Engineer: The target is a chromosome segregation ATPase from Pseudomonas aeruginosa, or possibly one domain of it: MRLQVKQLQEKLGSQERQQADVSNQFGGQGKRLDQLASDLKAQQESAAQLVAQLDGKLQTLAAEQEKLKALQVELGKTNEQLKALGGDVAALKKQGNPSQTIKGIQDDLLVLRSQLDNRPAQGGNTAEFDAFRTQVMRNINTLQAQVQNLQQQLNTR

The starting design is an 81-residue minibinder: MSERELLERIESLIGRSFGLIQEAIRERNIERIRRLIKLFPILVREAILLFAGEPGAEERAERIIEEAREILEEIVEESRS

Modelled complex:
């Protein structure tokens, strides 16, 4: 009886120590899981910041490409207009039909008006550009009215 | 030459061209109106490109300013005959 009770007490003590060790391992695994979850959240936040950065750079590149395309178109138009102006200077010694010339002037003013209407303000001087656009549009409107009046005067003569 | 100075010179040339066009209209000089009207959009376009900060616009504007000045002076000389 006494020997069997002592052996059972020793087994119970050993099982209690084994259960404590298993409980400590679960606590340690719980801390590891918490650390992994925190690391995953930090990695997800870092990835989200990188995606936002890349999206911003993509938008900048797209805007730069549109600027380059617009510049190429404007360079082509400016070069053609300079060649036409040089040719007009050489050819203006010969007078053309006044009514046809006035109609051409009206068409040129309409094209310029359309170009100003369709161009959004860009750059850091938006208010200054808007003032410039407004003034040029007023000038175009004035010229269109005066040229139309001139055309009517020629038609009644 | 700075972007600001170039813009000021182009805007001055635009104003001068506008004034000369109005004088040509009053004189009914249709050919001078036509010449000036073709210069006007060139100056306006270059000002737009300078406002937008387009690459190469400053060098092009310097050339356009000098060529436009020469053309305007030629037109003024012709009107004094």
């Amino acid at each position: 009886m006494r020997l069997q009770v002592k052996q059972l007490q020793e087994k119970l003590g050993s099982q209690e120590r084994q259960q404590a060790d298993v409980s400590n391992q679960f606590g340690g695994q719980g801390k590891r899981l918490d650390q992994l979850a925190s690391d995953l959240k930090a990695q997800q936040e870092s990835a989200a910041q990188l995606v936002a950065q890349l999206d911003g750079k993509l938008q900048t590149l797209a805007a730069e490409q549109e600027k380059l395309k617009a510049l190429q178109v404007e360079l082509g138009k400016t070069n053609e207009q300079l060649k036409a102006l040089g040719g007009d200077v050489a050819a203006l010694k010969k007078q053309g039909n006044p009514s046809q010339t006035i109609k051409g002037i009206q068409d040129d003013l309409l094209v310029l008006r359309s170009q100003l209407d369709n161009r959004p303000a860009q750059g850091g001087n938006t208010a200054e550009f808007d003032a410039f656009r407004t003034q040029v549009m007023r000038n175009i409107n004035t010229l269109q009215a005066q040229v139309q009046n001139l055309q009517q005067q020629l038609n009644t003569r | 030459m700075s972007e600001r100075e170039l813009l000021e010179r182009i805007e001055s040339l635009i104003g001068r061209s506008f004034g000369l066009i109005q004088e040509a209209i009053r004189e009914r000089n249709i050919e001078r109106i036509r010449r000036l009207i073709k210069l006007f959009p060139i100056l306006v376009r270059e000002a737009i490109l300078l406002f937008a900060g387009e690459p190469g616009a400053e060098e092009r504007a310097e050339r356009i300013i000098e060529e436009a000045r020469e053309i305007l002076e030629e037109i003024v000389e012709e009107s004094r005959s």

How does it sit?

Analyst: Its first two helices lie against the target's helices. Binder I14, V44, A47 and F51 gather around target F132, F18 and I21 cover target L143, and I30, I33, I37 and P41 follow the target from P98 to L112. All structures and binding effects here are computed, not measured.

Engineer: What about Q to M at position 22, with R to I at position 28?

Analyst: Binder Q22 grazes target T142, L143 and Q146, while R28 rests on target L150 and hydrogen-bonds to Q153, near the like-charged R157. Predicted binding is essentially unchanged. M22 meets target T142 and Q146, and I28 keeps only L150, so added packing may offset the lost hydrogen bond. The starting design remains the parent sequence.

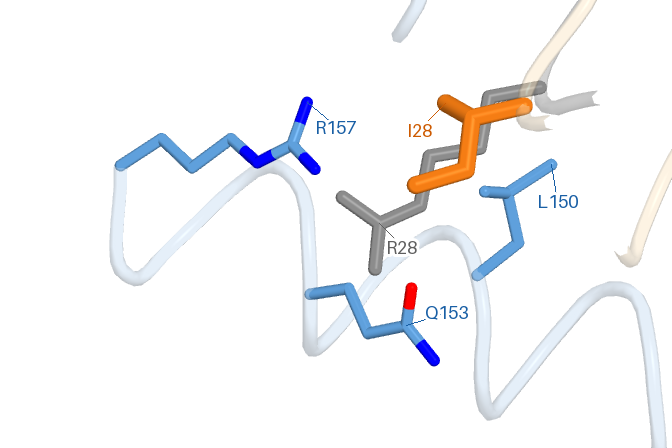
R to I at position 28, with the old side chain gray, the new one orange, and target L150, Q153 and R157 blue. The close-ups each come from a single predicted structure, whose polar contacts are dashed; the discussion ignores those that don't recur across predictions.

Engineer: And Q to N at position 22, with E to Q at position 54?

Analyst: Both old residues make marginal contact, Q22 around target Q146 and E54 at target L71. Predicted affinity is far lower. The candidate has no reliable modelled placement, so contacts cannot explain the drop.

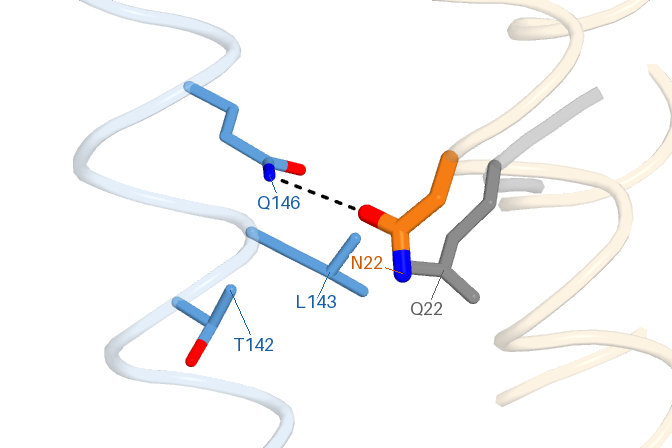
Q to N at position 22, with target T142, L143 and Q146.

Engineer: How about E to K at position 11 and F to Y at position 40?

Analyst: Binder E11 lies on target F132, and F40 on target L112 and V136. Predicted binding is improved, making this the parent sequence. K11 keeps F132 and adds a salt bridge to target E128, while Y40 keeps L112 and hydrogen-bonds to target N139. Each gains a polar partner while retaining packing, so either could be responsible.

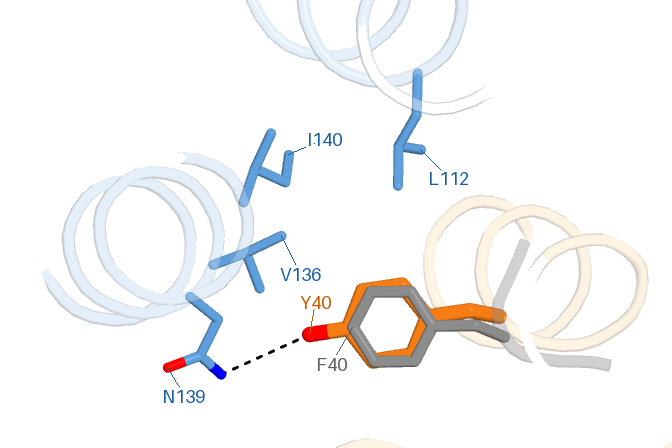
F to Y at position 40, among target L112, V136, N139 and I140.

Engineer: What comes of I to S at position 25 with E to W at position 54?

Analyst: Binder I25 leans on target Q146, and E54 has no consistent partner. The pair is expected to hurt. W54 reaches target L68 and Q72, but the small S25 hardly meets Q146. Losing isoleucine's packing may cost more than tryptophan adds.

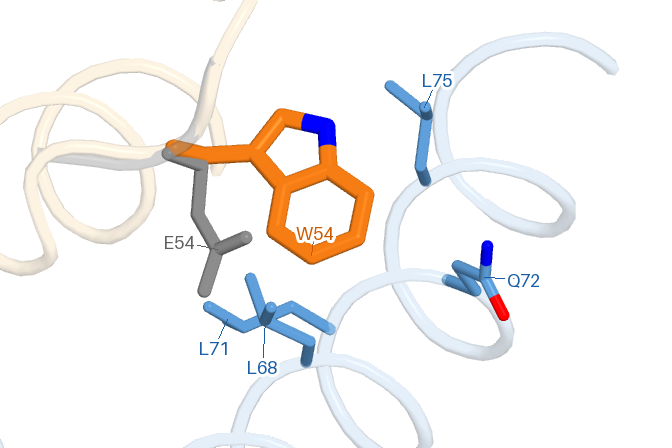
E to W at position 54, with the old binder overlaid on the new pose near target L68 and Q72.

Engineer: And R to N at position 4 alone?

Analyst: Binder R4 forms a salt bridge with target E128. Predicted affinity stays about level. N4 loses that contact and the binder shifts, suggesting the bridge is dispensable, perhaps because binder K11 also pairs with E128.

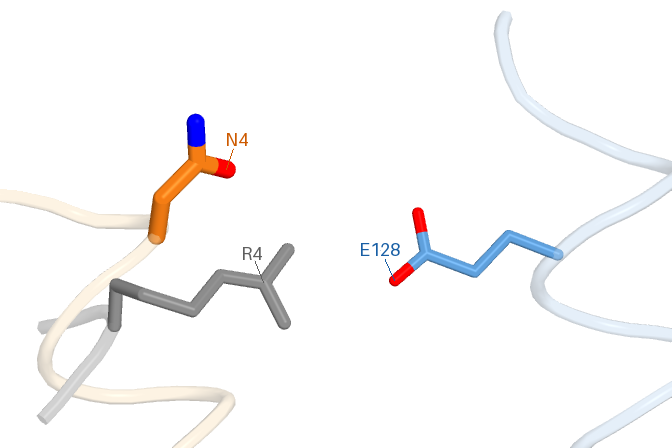
R to N at position 4, with target E128.

Engineer: What about R to Q at position 4, plus E to I at position 67?

Analyst: R4 has that same bridge, and binder E67 skims target N79 and L82. Predicted binding is effectively unchanged. Q4 only brushes target E128, and I67 settles on L82. Neither contact appears decisive, and the parent sequence stays.

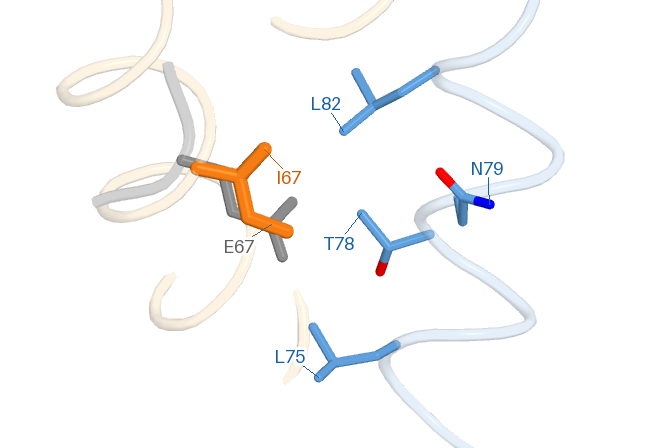
E to I at position 67, near target N79 and L82.

Engineer: What does R to N at position 45 do?

Analyst: In the parent sequence, binder R45 sits near target R119, another positive charge. The mutation is computed to be favorable and is carried forward. N45 lightly touches target Q115, and binder A52 gains contact with target Q122. Relief of charge repulsion is the likely reason.

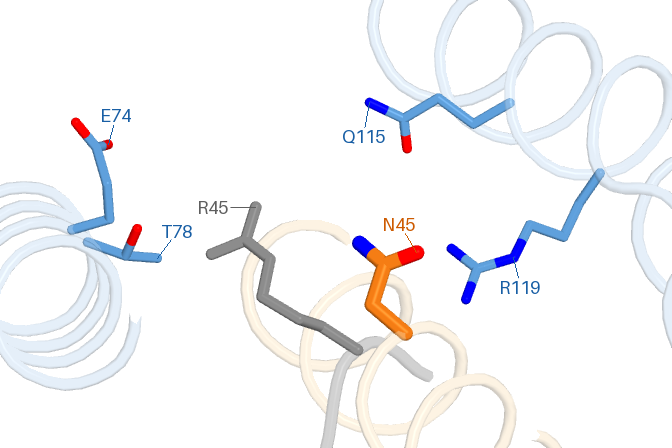
R to N at position 45, with target Q115 and R119.

Engineer: How about L to D at position 49 with F to L at position 51?

Analyst: Binder L49 grazes target R119, and F51 rests against target E128, F129 and F132. Predicted affinity is higher, so both mutations enter the parent sequence. D49 forms a salt bridge with R119, L51 keeps all of phenylalanine's partners, and binder N45 now hydrogen-bonds to target Q115. The new charge pair is a plausible cause, though neither mutation is seen alone.

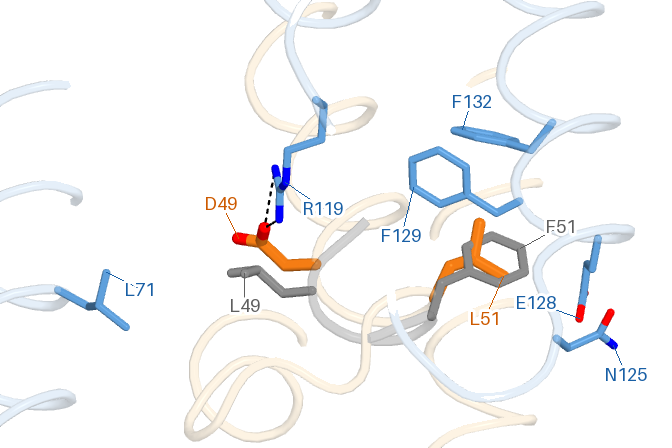
F to L at position 51 and L to D at position 49, with target R119, E128, F129 and F132.

Engineer: And P to Y at position 55, with E to I at position 59?

Analyst: Neither old residue holds a lasting target contact. Predicted binding hardly moves, although Y55 lies against target K67 and L71, and I59 against L71 and L75. Covering this flanking helix seems to add little.

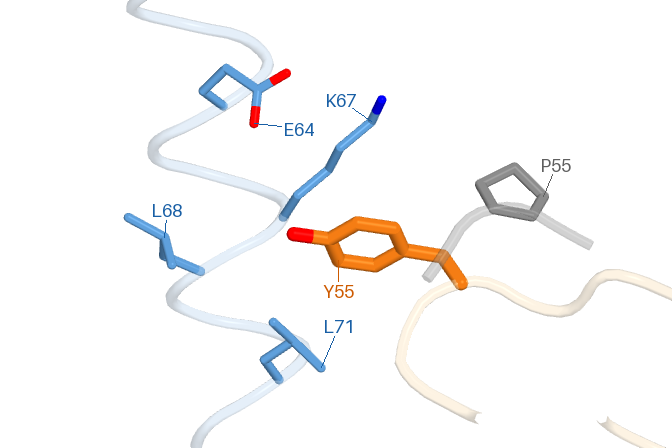
P to Y at position 55, beside target K67 and L71.

Engineer: What about R to D at position 28 and E to G at position 67?

Analyst: Binder R28 contacts target L150 and Q153, while E67 brushes target N79. The pair is computed to be roughly neutral. D28 only skims target L150, Q153 and R157, and G67 skims L82, again suggesting that the arginine is replaceable.

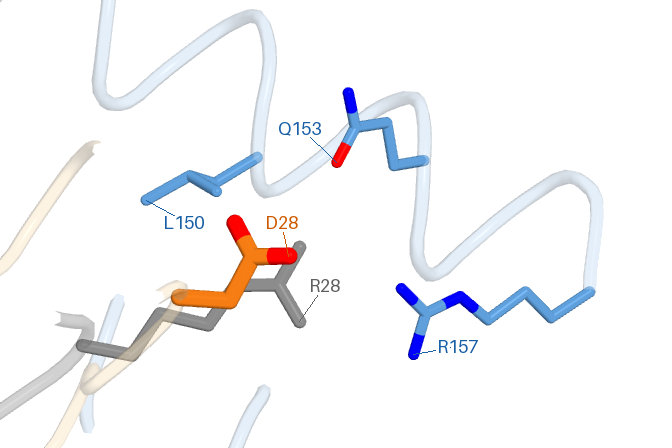
R to D at position 28, near target L150, Q153 and R157.

Engineer: And R to S at position 28, with L to R at position 51?

Analyst: R28 has those same partners, and binder L51 sits on target E128, F129 and F132. Predicted binding is reduced. S28 scarcely reaches target L150. R51 pairs with E128 but leaves both aromatic rings, and binder R4 loses its bridge. Since position 28 tolerates other changes, lost hydrophobic packing at 51 is the likelier cause.

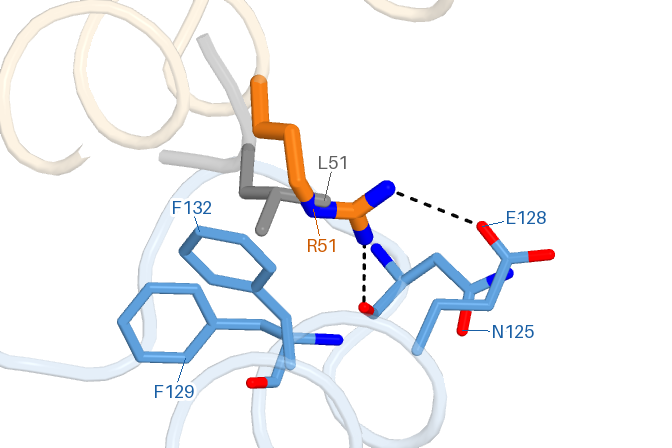
L to R at position 51, with target E128, F129 and F132.

Engineer: How does R to I at position 63 fare?

Analyst: Binder R63 makes glancing contact with target L75. Predicted affinity is about the same. I63 sits more fully on L75, a sensible hydrophobic match but apparently too peripheral to matter.

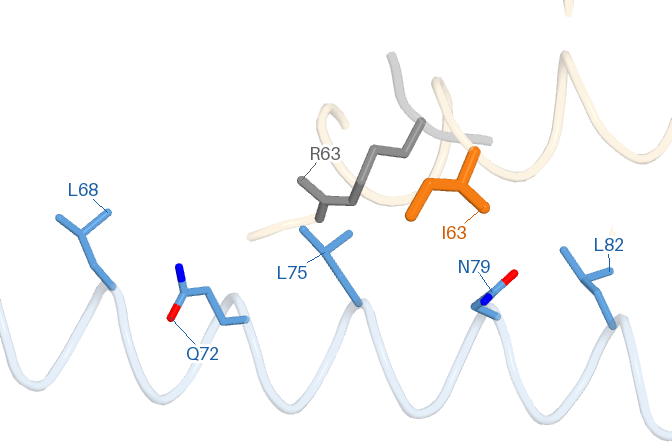
R to I at position 63, near target Q72, L75 and N79.

Engineer: What about I to M at position 30 with L to A at position 51?

Analyst: Binder I30 covers target P98, T101 and I102, and L51 covers target E128, F129 and F132. This candidate is computed to be strongly unfavorable. M30 retains its partners and adds target L150, whereas A51 loses steady contact. Alanine is probably too short to reach the aromatic patch, though methionine could share the blame.

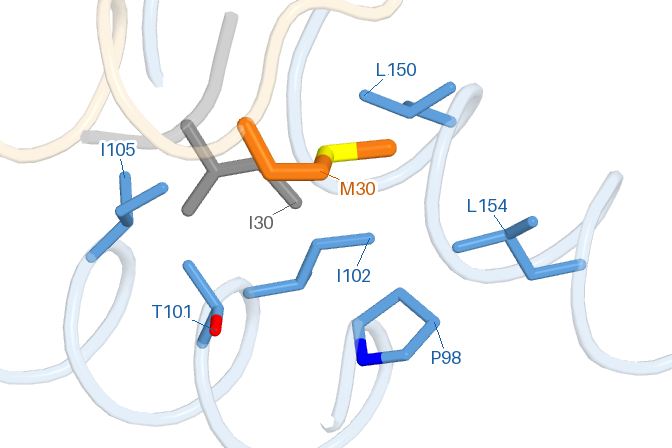
I to M at position 30, among target P98, T101, I102 and L150.

Engineer: And P to F at position 55, with E to Q at position 59?

Analyst: Binder P55 and E59 both lack stable target partners. Predicted binding is practically unchanged. F55 meets target K67 and A70, and Q59 meets L71 and L75, so contact along this helix again appears to bring little.

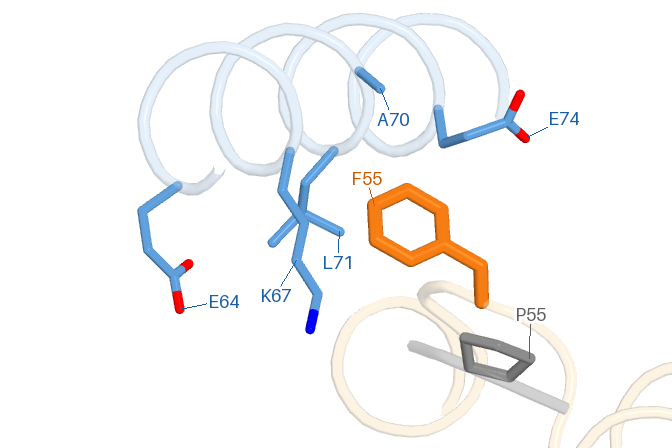
P to F at position 55, beside target K67 and A70.

Engineer: How about K to H at position 11 and E to P at position 67?

Analyst: Binder K11 bridges to target E128 and lies on F132, while E67 grazes target N79. There is little change in predicted affinity. H11 keeps F132 without the bridge, and P67 rests on N79. Binder E8 also no longer sits near the like-charged target E128, which may compensate.

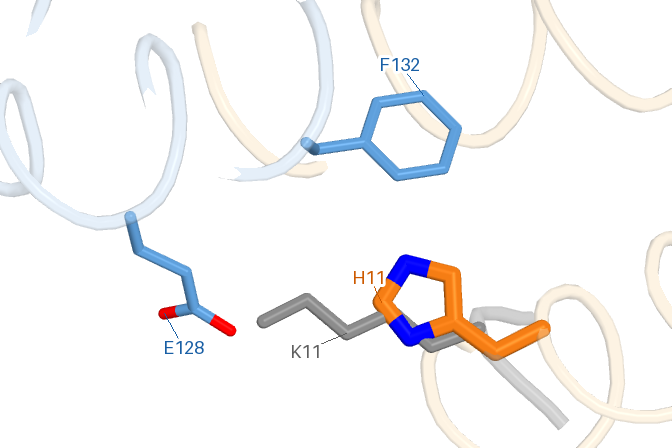
K to H at position 11, with target E128 and F132.

Engineer: What comes of F to S at position 18 with R to W at position 60?

Analyst: Binder F18 spans target N139, T142 and L143, and R60 has no regular partner in the parent sequence. These mutations are expected to hurt. S18 loses the ring's contacts, while W60 lies across target L71, Q72 and L75. Packing on the flank probably cannot replace a central aromatic group.

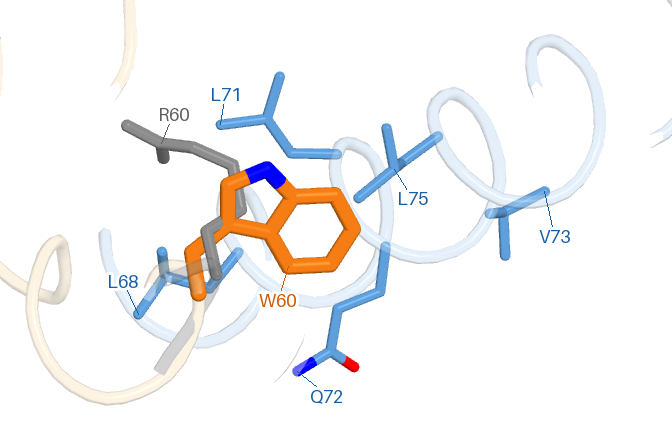
R to W at position 60, near target L71, Q72 and L75.

Engineer: And L to V at position 51, with P to A at position 55?

Analyst: Binder L51 touches target E128, F129 and F132, and P55 has no firm contact. Predicted affinity is lower. V51 retains only F129, and A55 stays unengaged. Position 55 accepts other substitutions, so valine's shorter reach is the likelier explanation.

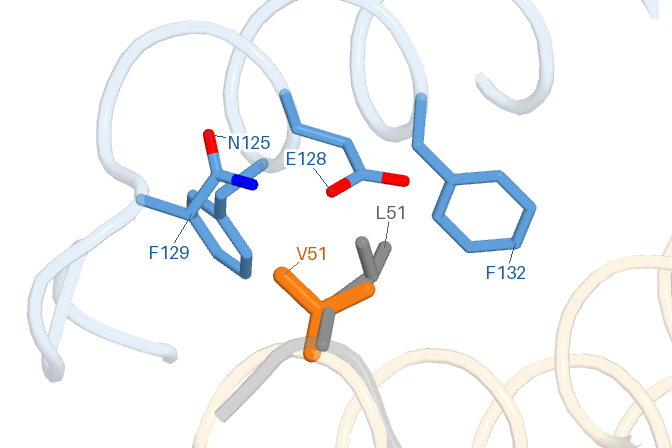
L to V at position 51, with target E128, F129 and F132.

Engineer: What about I to E at position 42 and A to W at position 52?

Analyst: Binder I42 brushes target L82, and A52 skims target R119, Q122 and G123. Predicted binding is reduced. E42 forms a salt bridge with target K83, and W52 contacts target L68, R119, Q122 and F129. However, the binder shifts, separating its I37 from target I105 and its V44 from target L112. The new contacts may come at the expense of the central fit.

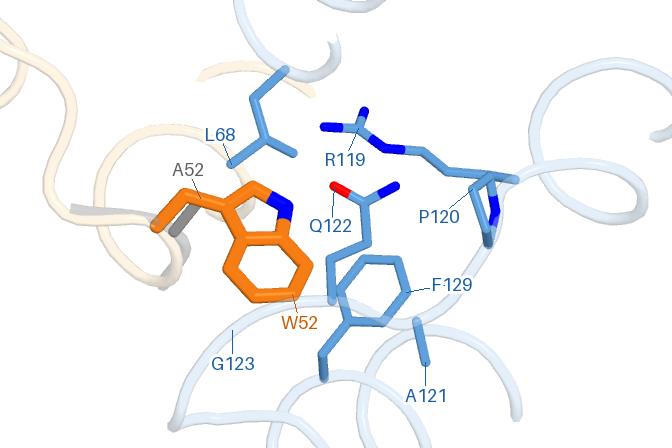
A to W at position 52, with the old binder overlaid on the new pose near target L68, R119, Q122 and F129.

Engineer: Which design comes out best overall?

Analyst: The one carrying K11, Y40, N45, D49 and L51, whose predicted binding is greatly improved over the start: MSERELLERIKSLIGRSFGLIQEAIRERNIERIRRLIKLYPILVNEAIDLLAGEPGAEERAERIIEEAREILEEIVEESRS

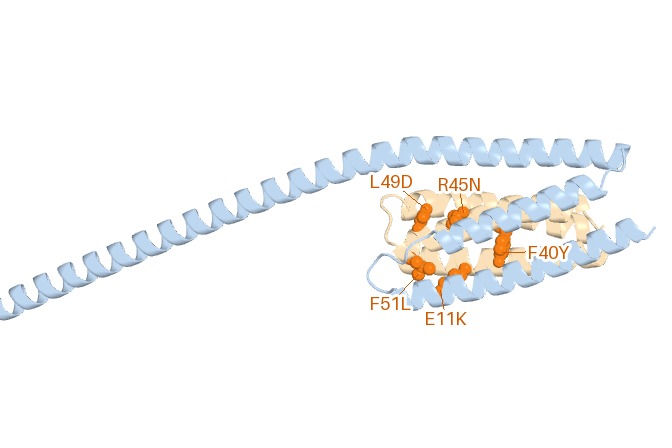
The final complex, with the target pale blue, the binder pale orange, and side chains that differ from the start as orange spheres.

Engineer: So what does this target want from a binder?

Analyst: The predictions favor a hydrophobic face across the first two helices. Binder I30, I33, I37 and P41 follow target P98 through L112, F18 and I21 cover target L143, and I14, V44, A47, I48 and L51 surround target F132. Position 51 appears to need a nonpolar side chain long enough to reach both target F129 and F132.

Around that face, they favor neutral asparagine over arginine at binder position 45. They also support, from paired mutations only, an acid at 49 facing target R119 and a tyrosine at 40 reaching target N139. Binder positions 4, 11, 28 and 67 look more tolerant.

They argue against small or charged residues at 51, giving up hydrophobic bulk at 18 or 25, and additions that displace the central packing. Extra contact along target K67 to L82 brings no clear predicted gain.